# Nanobody mutations at the interface with a Bacteroidota S1 motif domain-containing protein

Target, an S1 motif domain-containing protein from Bacteroidota (possibly a single domain of it): MEDRDKLLKWERFCGRLRVGDRVTGRVFKHEPYGVYVDIGEDFYGIVLVPMIRKEPRIRVEEYPAIGSSVTAVILAFSPNREMEYSYVSLSMKDIDG

Starting binder, a nanobody (VHH): QVQLQESGGGLVQAGGSLRLSCAASGNVSSIDAMGWYRQAPGKEREFVAGIIEDYLIYADSVKGRFTISRDNAKNTVYLQMNSLKPEDTAVYYCAAIEFPLGRSYWGQGTQVTVSS

A model of the two together, with the target as the first chain:
């Protein structure tokens, strides 16, 4: 029952957005491999280290601050078939227009 | 599914060196990041070092002493630990992150004990 609700929310979310779309969110967690971004839904975004900044190479001290607002481009939608967590892979380096 | 097998732990005197290995097997093509964490008794698990693509990332407490490296042909990550201190005593865990994020994989841990 809860799993079906999460799947429906996920499908509705993916129906509104596409790979390549811009999203805005707030950084809420740092990991050595990247940062997690709250994008205003029940689903998380993640930006891996290589996707935070193209040049110069980013250092851990330079990760976007927790609580800061960031804009990113959707790289992939990652449904969790086991219904634990679905997330969106994001890039902050591909947002130049 | 990914399986991680650690090796190389042991007892060493302060100032000594150890090299840990972590071999990944199974569906390894889904792994975008690998690294090492450690946990001392009564403490939270903490990041030690990691590799994502060609990025090498170190905790401040180990910079200059530990070196992480990868052998892509063997799907194996190494942690060379030099100038070991008693504070480095911990169970060291290999970790891998399946991207897109949904799973992390952990080895069983290998004990490193550094005596004064």
């Amino acid at each position: 029952m809860e799993d079906r609700d999460k799947l429906l929310k996920w499908e509705r979310f993916c129906g509104r957005l596409r790979v390549g779309d811009r999203v805005t969110g707030r950084v809420f967690k740092h990991e050595p491999y990247g940062v997690y971004v709250d994008i205003g839904e029940d689903f998380y975004g993640i930006v891996l280290v290589p996707m935070i900044r193209k040049e110069p190479r980013i250092r851990v001290e330079e990760y976007p601050a927790i609580g800061s607002s960031v804009t990113a481009v959707i790289l992939a939608f990652s449904p969790n078939r086991e219904m634990e967590y679905s997330y969106v892979s994001l890039s902050m380096k591909d947002i130049d227009g | 599914q990914v399986q991680l097998q650690e090796s190389g732990g042991g007892l060493v005197q302060a100032g000594g060196s150890l090299r840990l290995s972590c071999a990944a097997s199974g569906n390894v093509s889904s792994i975008d990041a690998m690294g090492w964490y450690r946990q001392a008794p009564g403490k939270e698990r903490e990041f030690v070092a990691g590799i994502i693509e060609d990025y090498l990332i170190y905790a401040d407490s180990v910079k200059g002493r530990f070196t992480i490296s990868r052998d892509n042909a063997k799907n194996t990550v190494y942690l060379q630990m030099n100038s070991l201190k008693p504070e480095d005593t911990a169970v060291y865990y290999c970790a891998a992150i399946e991207f897109p994020l949904g799973r992390s994989y952990w080895g069983q841990g290998t004990q490193v004990t550094v005596s004064s």

The site considered here spanned helix, strand and loop segments of the target. It included tyrosines (Y33, Y36, Y44, Y85, Y87), other nonpolar residues (P32, I46, L48, V49, P50) and a charge-rich stretch from R53 to E61. Residues are numbered sequentially along each chain, without an antibody numbering scheme.

All structures were predicted, and every effect came from comparing computed interfaces, with nothing measured. Each candidate was made from the best design up to that point, the current lead, and compared with it.

## The binder's CDR loops

The first candidate changed I to V at position 52, in CDR2, and predicted affinity stayed about the same. Valine keeps the branched, nonpolar character of isoleucine with one carbon fewer. Neither this candidate nor the starting design could be placed reliably on the target, so no contacts could be assigned, and the starting design remained the current lead.

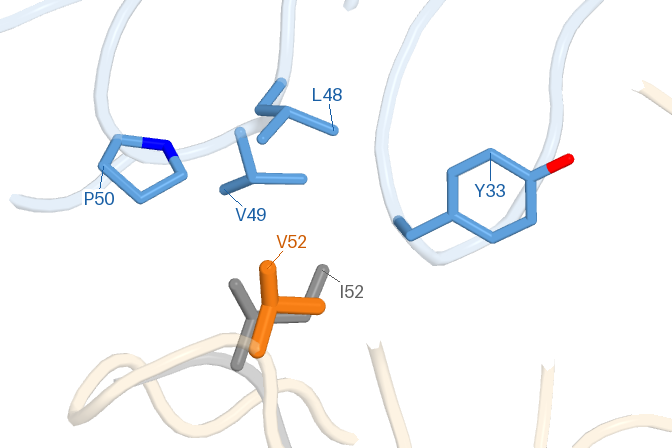
I to V at binder position 52, with the old side chain in gray, the new one in orange and target Y33, L48, V49 and P50 in blue. The close-ups each come from a single predicted structure, whose polar contacts are dashed; some don't hold up in repeat predictions, and the text doesn't count them.

Combining L to E at position 56 (CDR2) with F to L at position 99 (CDR3) also left predicted binding essentially unchanged. The pair added a negative charge and removed an aromatic ring without settling the binder's orientation. Neither mutation was kept.

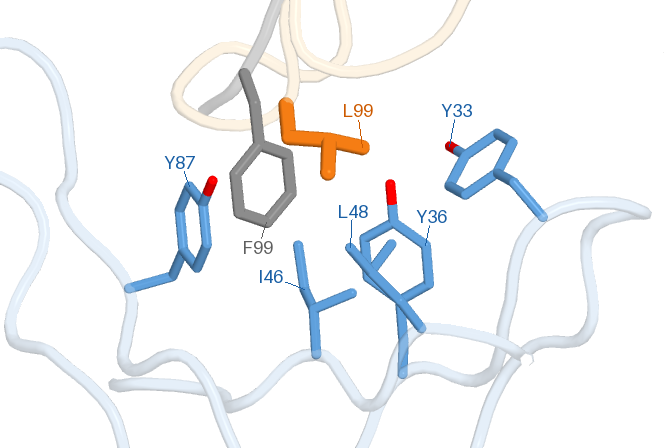
F to L at position 99, with the old binder laid onto the new pose and target Y33, Y36, I46, L48 and Y87 drawn.

P to R at position 100, in CDR3, was predicted to impair binding. Proline restricts a loop's backbone, whereas arginine is long, flexible and charged, so a loss of loop shape was one possible cause. The placement was too uncertain to confirm this.

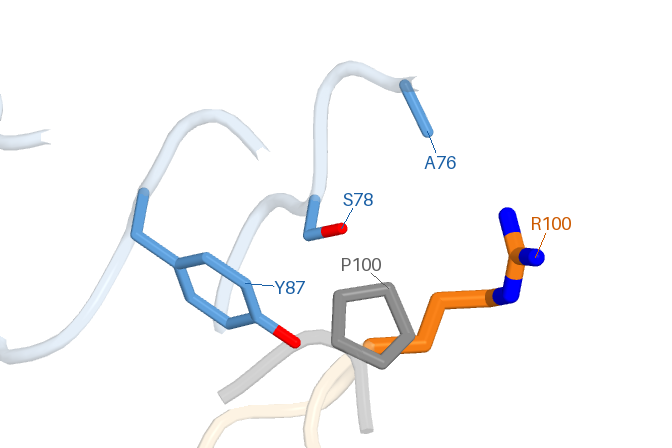
P to R at position 100, shown with target A76, S78 and Y87.

With I to M at position 52, P to T at position 100 and G to T at position 102, the modelled interaction got weaker. CDR3 lost both a proline and a glycine, residues with unusual backbone preferences that threonine does not share. No dependable binding mode emerged, and the loss could not be traced to one mutation.

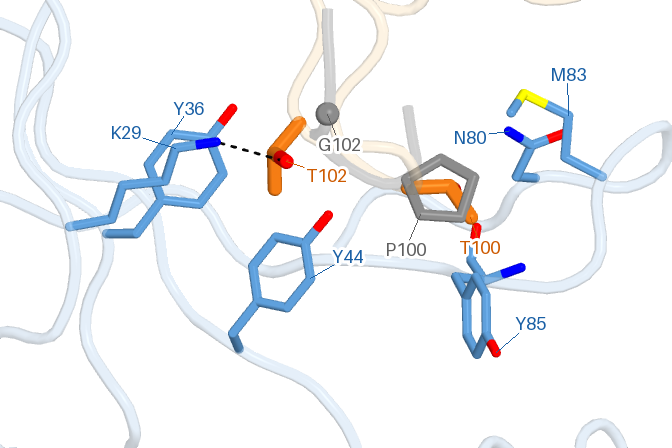
P to T at position 100 and G to T at position 102, with the old binder laid onto the new pose and target K29, Y36, Y44, N80, M83 and Y85 drawn.

A to T at position 33 (CDR1), together with Y to E at position 55 (CDR2), was expected to hurt. Both mutations made the binder's surface more polar, and the second exchanged a ring for a charge. The complex remained ill defined, leaving the cause open.

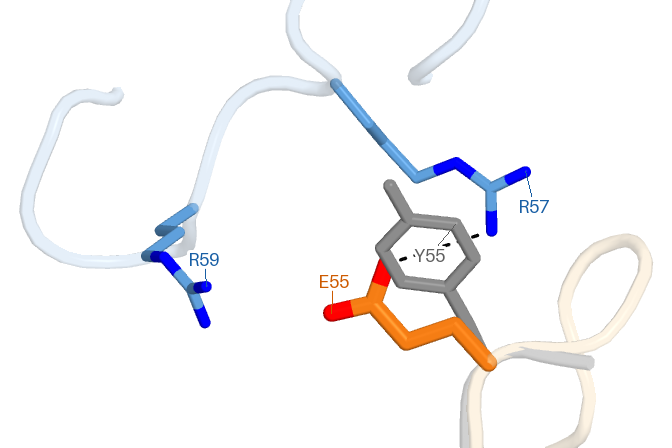
Y to E at position 55, shown with target R57 and R59 and the old binder superimposed on the new pose.

The next candidate carried A to M at position 33, I to F at position 52 and F to Q at position 99, and its predicted affinity decreased. It added bulk to CDR1 and CDR2 and put a polar amide in CDR3. There were again no trustworthy contacts to explain the result.

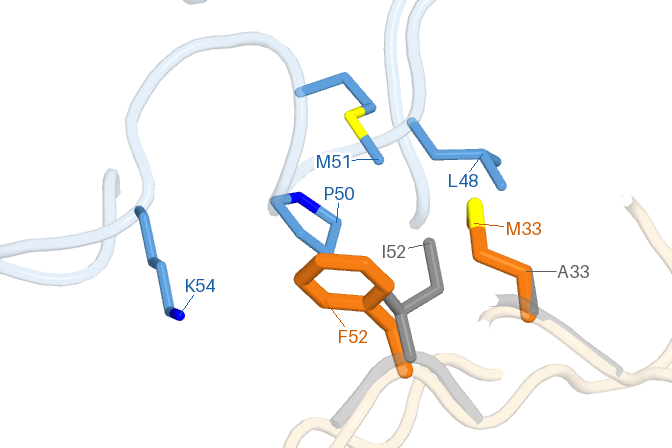
I to F at position 52 and A to M at position 33, shown with target L48, P50, M51 and K54 and the old binder superimposed on the new pose.

E to V at position 53 (CDR2) with I to M at position 97 (CDR3) was predicted to weaken binding. An acid became nonpolar and a branched side chain became more flexible, but the binder still found no definite position on the target.

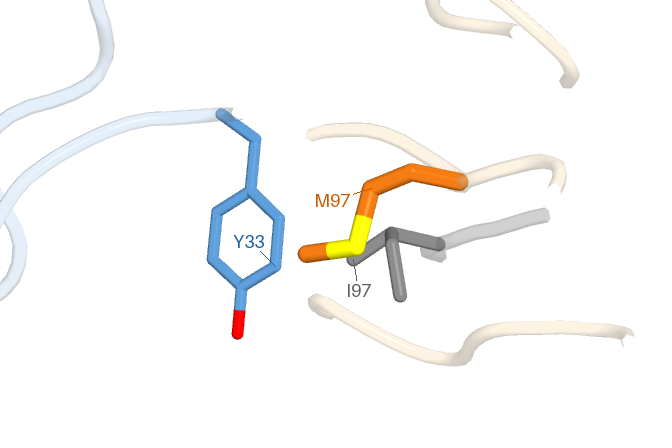
I to M at position 97, shown with target Y33.

Changing P to Y at position 100 lowered predicted affinity. Tyrosine offers a ring for stacking and a hydroxyl for hydrogen bonding, yet it did not give a reliable complex.

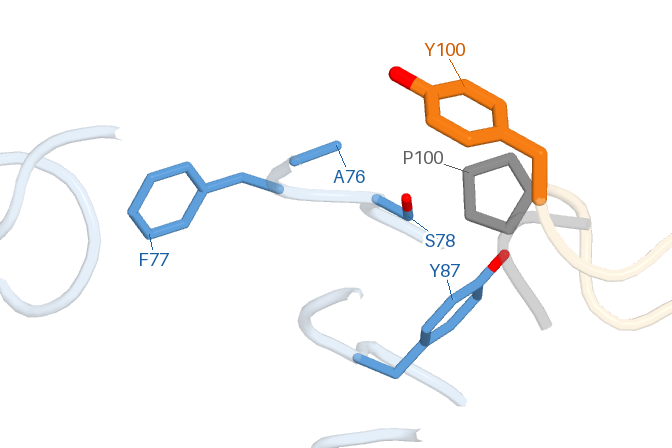
P to Y at position 100, shown with target A76, F77, S78 and Y87.

P to W at position 100 was likewise expected to hurt, and the orientation stayed uncertain. Arginine, tyrosine and tryptophan had each fared worse than proline, suggesting that its compactness or its hold on the backbone mattered. The starting design was still the current lead.

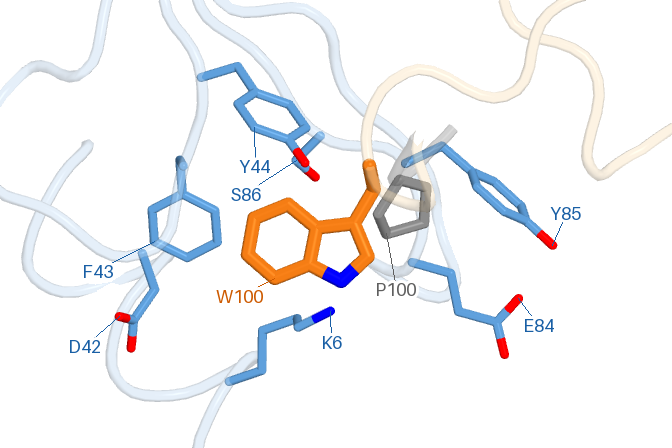
P to W at position 100, with the old binder laid onto the new pose and target residues including F43, Y44, E84 and Y85 drawn.

## The surface around target Y33

A candidate with I to M at position 52, I to Y at position 57 and R to K at position 103 was predicted to improve binding. The nanobody now took up a well-defined position. In CDR2, M52 lay against target Y33, L48 and P50, while Y57 rested on target P32, Y33 and V49. A flexible methionine and a broad aromatic ring plausibly suited this largely nonpolar patch.

Binder K103, in CDR3, made no persistent contact with the target. The contacts therefore pointed to CDR2, although no mutation was tested alone, and M52 had earlier appeared in a weaker candidate. All three mutations passed into the new lead.

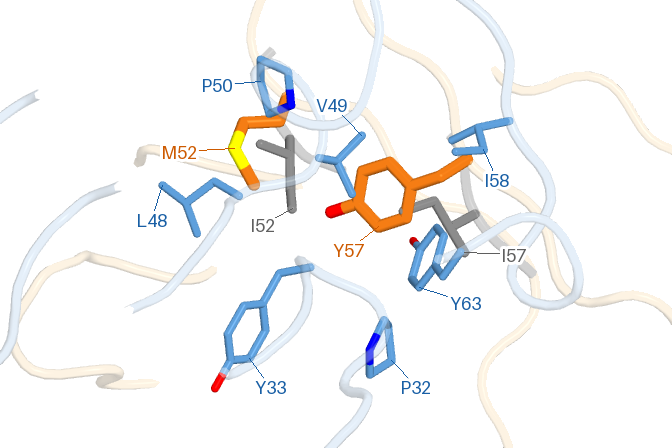
I to M at position 52 and I to Y at position 57, shown with target P32, Y33, L48, V49, P50, I58 and Y63.

After F to L at position 99, the modelled interaction got stronger. Binder F99 had touched target Y33 and L48, whereas L99 touched only Y33, so the contacts alone did not explain the gain. The smaller side chain may have fitted more easily beside binder M52, which shared those target partners. Such a dependence on context would agree with the lack of change when L99 was tried, in a pair, on the starting design. L99 was carried forward.

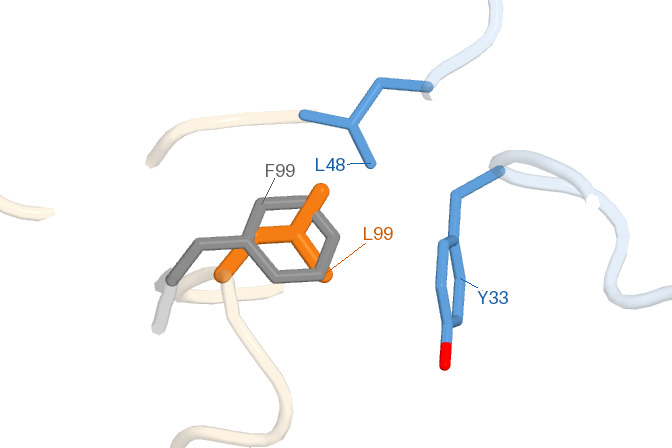
F to L at position 99, shown with target Y33 and L48.

## Target Y85 and Y87, and the strand around R57

E to L at position 53 combined with L to D at position 101 sharply decreased predicted affinity. In the current lead, binder E53 lay against target P50, and binder L101 formed a backbone hydrogen bond to target Y85. The candidate could no longer be placed reliably. Burying an aspartate near the target's tyrosines may have been costly, but the mutation at position 53 could also have contributed. Both were discarded.

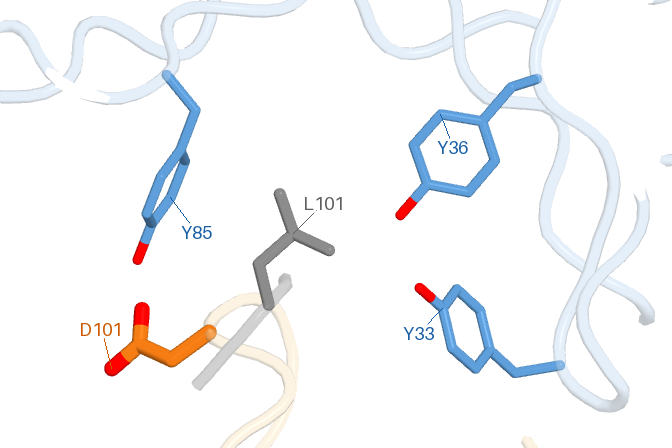
L to D at position 101, with the candidate laid onto the earlier design's pose and target Y33, Y36 and Y85 drawn.

P to R at position 100, now made in the current lead, was predicted to impair binding severely. Binder P100 had sat against target Y87, and with arginine the defined binding mode disappeared. Proline rings pair well with aromatic side chains, so this residue probably supplied a nonpolar contact as well as loop shape. The proline stayed.

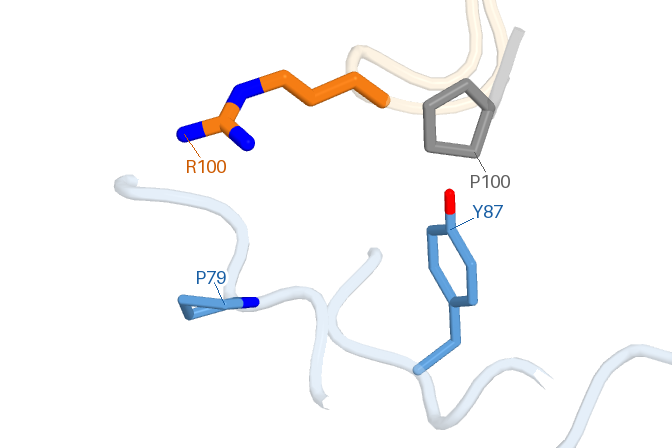
P to R at position 100, shown with target P79 and Y87.

L to E at position 56 together with L to F at position 101 was predicted to strengthen binding. Binder L56 had formed main-chain hydrogen bonds with the backbone of target P56 and I58. E56 preserved these, lay along target R57 and formed a salt bridge with it.

In CDR3, the backbone hydrogen bond from L101 to target Y85 gave way to contacts between F101 and target Y44, Y85 and Y87. Binder P100 also gained a contact with target I46. Both mutations made chemical sense, setting an acid beside an arginine and a ring among tyrosines, though this candidate did not separate their effects. It became the current lead.

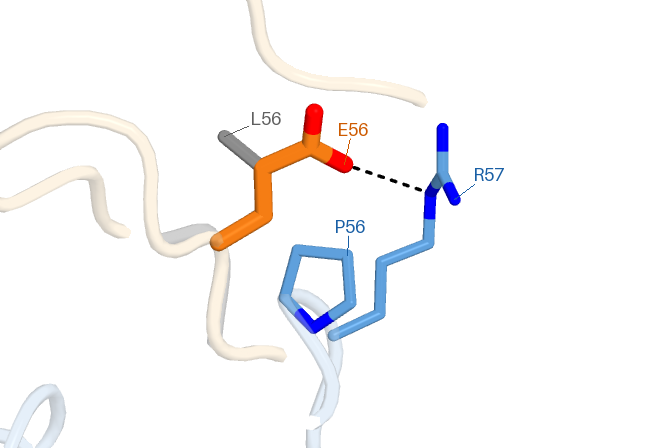
L to E at position 56, shown with target P56 and R57.

The reversion of E to L at position 56 made the modelled interaction weaker. The backbone hydrogen bonds to target P56 and I58 survived, but the packing and salt bridge with target R57 were lost. A new contact between binder F101 and target Y36 did not compensate. This comparison isolated a predicted benefit of the glutamate, most likely from charge pairing, and E56 was retained.

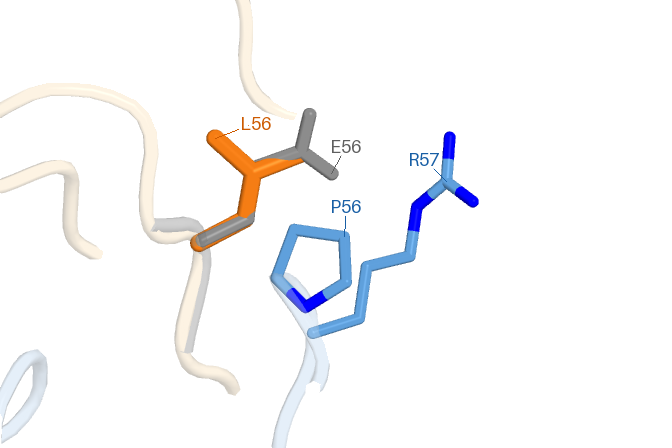
E to L at position 56, shown with target P56 and R57.

## The base of CDR3 and the loop contacts

With I to G at position 97, predicted affinity increased. Neither residue, near the start of CDR3, made a lasting contact with the target, but binder P100 gained one with target Y33. The effect was probably indirect: removing a branched side chain and freeing the backbone may have let the loop settle more closely onto the target. G97 joined the current lead.

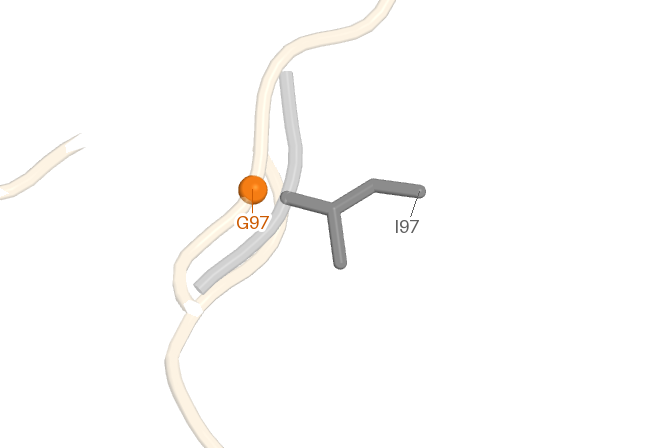
I to G at position 97, with no target residue near enough to be drawn.

Changing M to Y at position 52, D to L at position 54 and E to L at position 56 made the modelled interaction much weaker. Binder M52 had contacted target Y33, L48 and P50, D54 had only grazed target P56, and E56 had paired with target R57. The candidate had no dependable placement and was dropped. Losing E56 was already predicted to be unfavorable, and a rigid tyrosine may have fitted poorly in the methionine's space, but each mutation's share was unresolved.

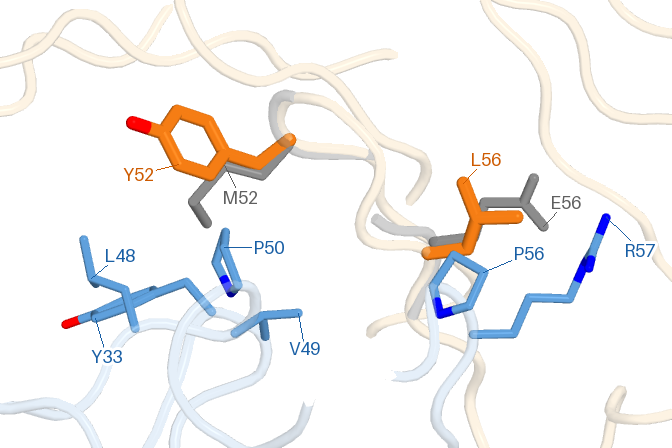
M to Y at position 52 and E to L at position 56, with the candidate laid onto the earlier design's pose and target Y33, L48, V49, P50, P56 and R57 drawn.

F to G at position 101 caused a large decrease in predicted affinity. In the current lead, F101 nestled among target Y36, I46, Y85 and Y87, whereas glycine held no consistent contact. This single mutation suggested that the ring was a major nonpolar anchor, although extra loop flexibility may have added to the loss. F101 was kept.

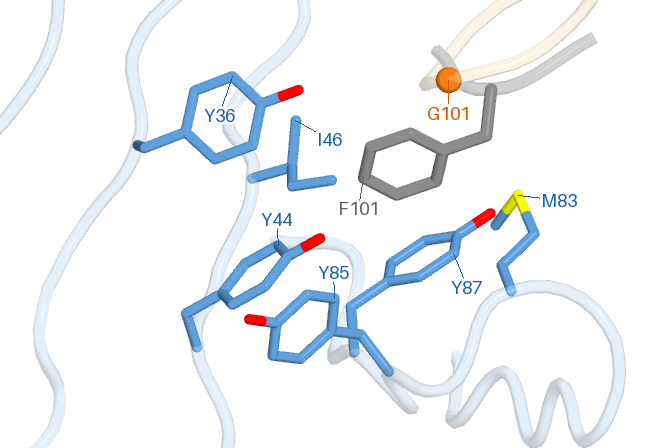
F to G at position 101, shown with target Y36, Y44, I46, M83, Y85 and Y87.

## The interface as a whole

The best design overall was the candidate that introduced G97. It differed from the start by M52, E56, Y57, G97, L99, F101 and K103. Its predicted binding was far stronger than that of the starting design, and its interface was modelled with confidence.

Final binder sequence: QVQLQESGGGLVQAGGSLRLSCAASGNVSSIDAMGWYRQAPGKEREFVAGIMEDYEYYADSVKGRFTISRDNAKNTVYLQMNSLKPEDTAVYYCAAGELPFGKSYWGQGTQVTVSS

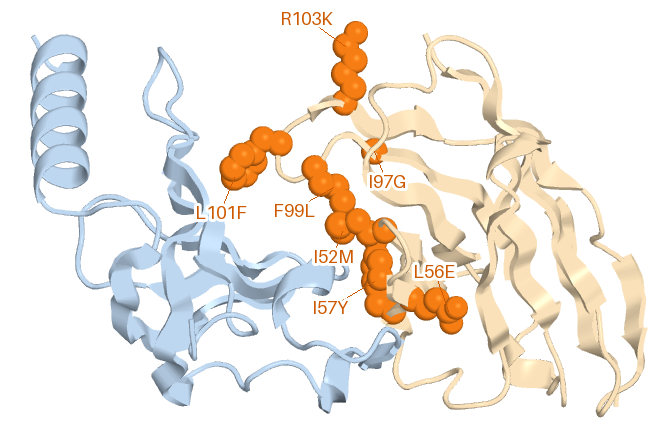
The final complex, with the target in pale blue, the binder in pale orange and the side chains that differ from the start as orange spheres.

Several unchanged residues also took part. Binder Y58 extended the backbone pairing through hydrogen bonds with target I58 and V60. Binder Y55 lay against target P50, E55 and P56 and formed a hydrogen bond with target K93. In the framework, F47 met target P32 and V60, D60 bonded to the backbone of target E61, and K63 touched target R59. The last two pairs brought like charges close together, but neither binder position was varied.

For this target, the predictions favored a binder that covered the nonpolar surface with both CDR2 and CDR3. In CDR2, that meant a flexible nonpolar residue at position 52 and an aromatic one at 57, both against target Y33. It also meant backbone pairing through positions 56 and 58, with an acid at 56 facing target R57. In CDR3, they favored glycine at 97, leucine over phenylalanine at 99, proline at 100 and an aromatic ring at 101 among the target's tyrosines.

The predictions argued most directly against replacing binder P100 with a large residue, stripping the side chain from position 101 or exchanging the acid at 56 for leucine. Aromatic residues at 52, nonpolar residues at 53 or 54 and acids at 55 or 101 also appeared only in candidates with weaker predicted binding, but always alongside other mutations, so the case for avoiding them was less certain.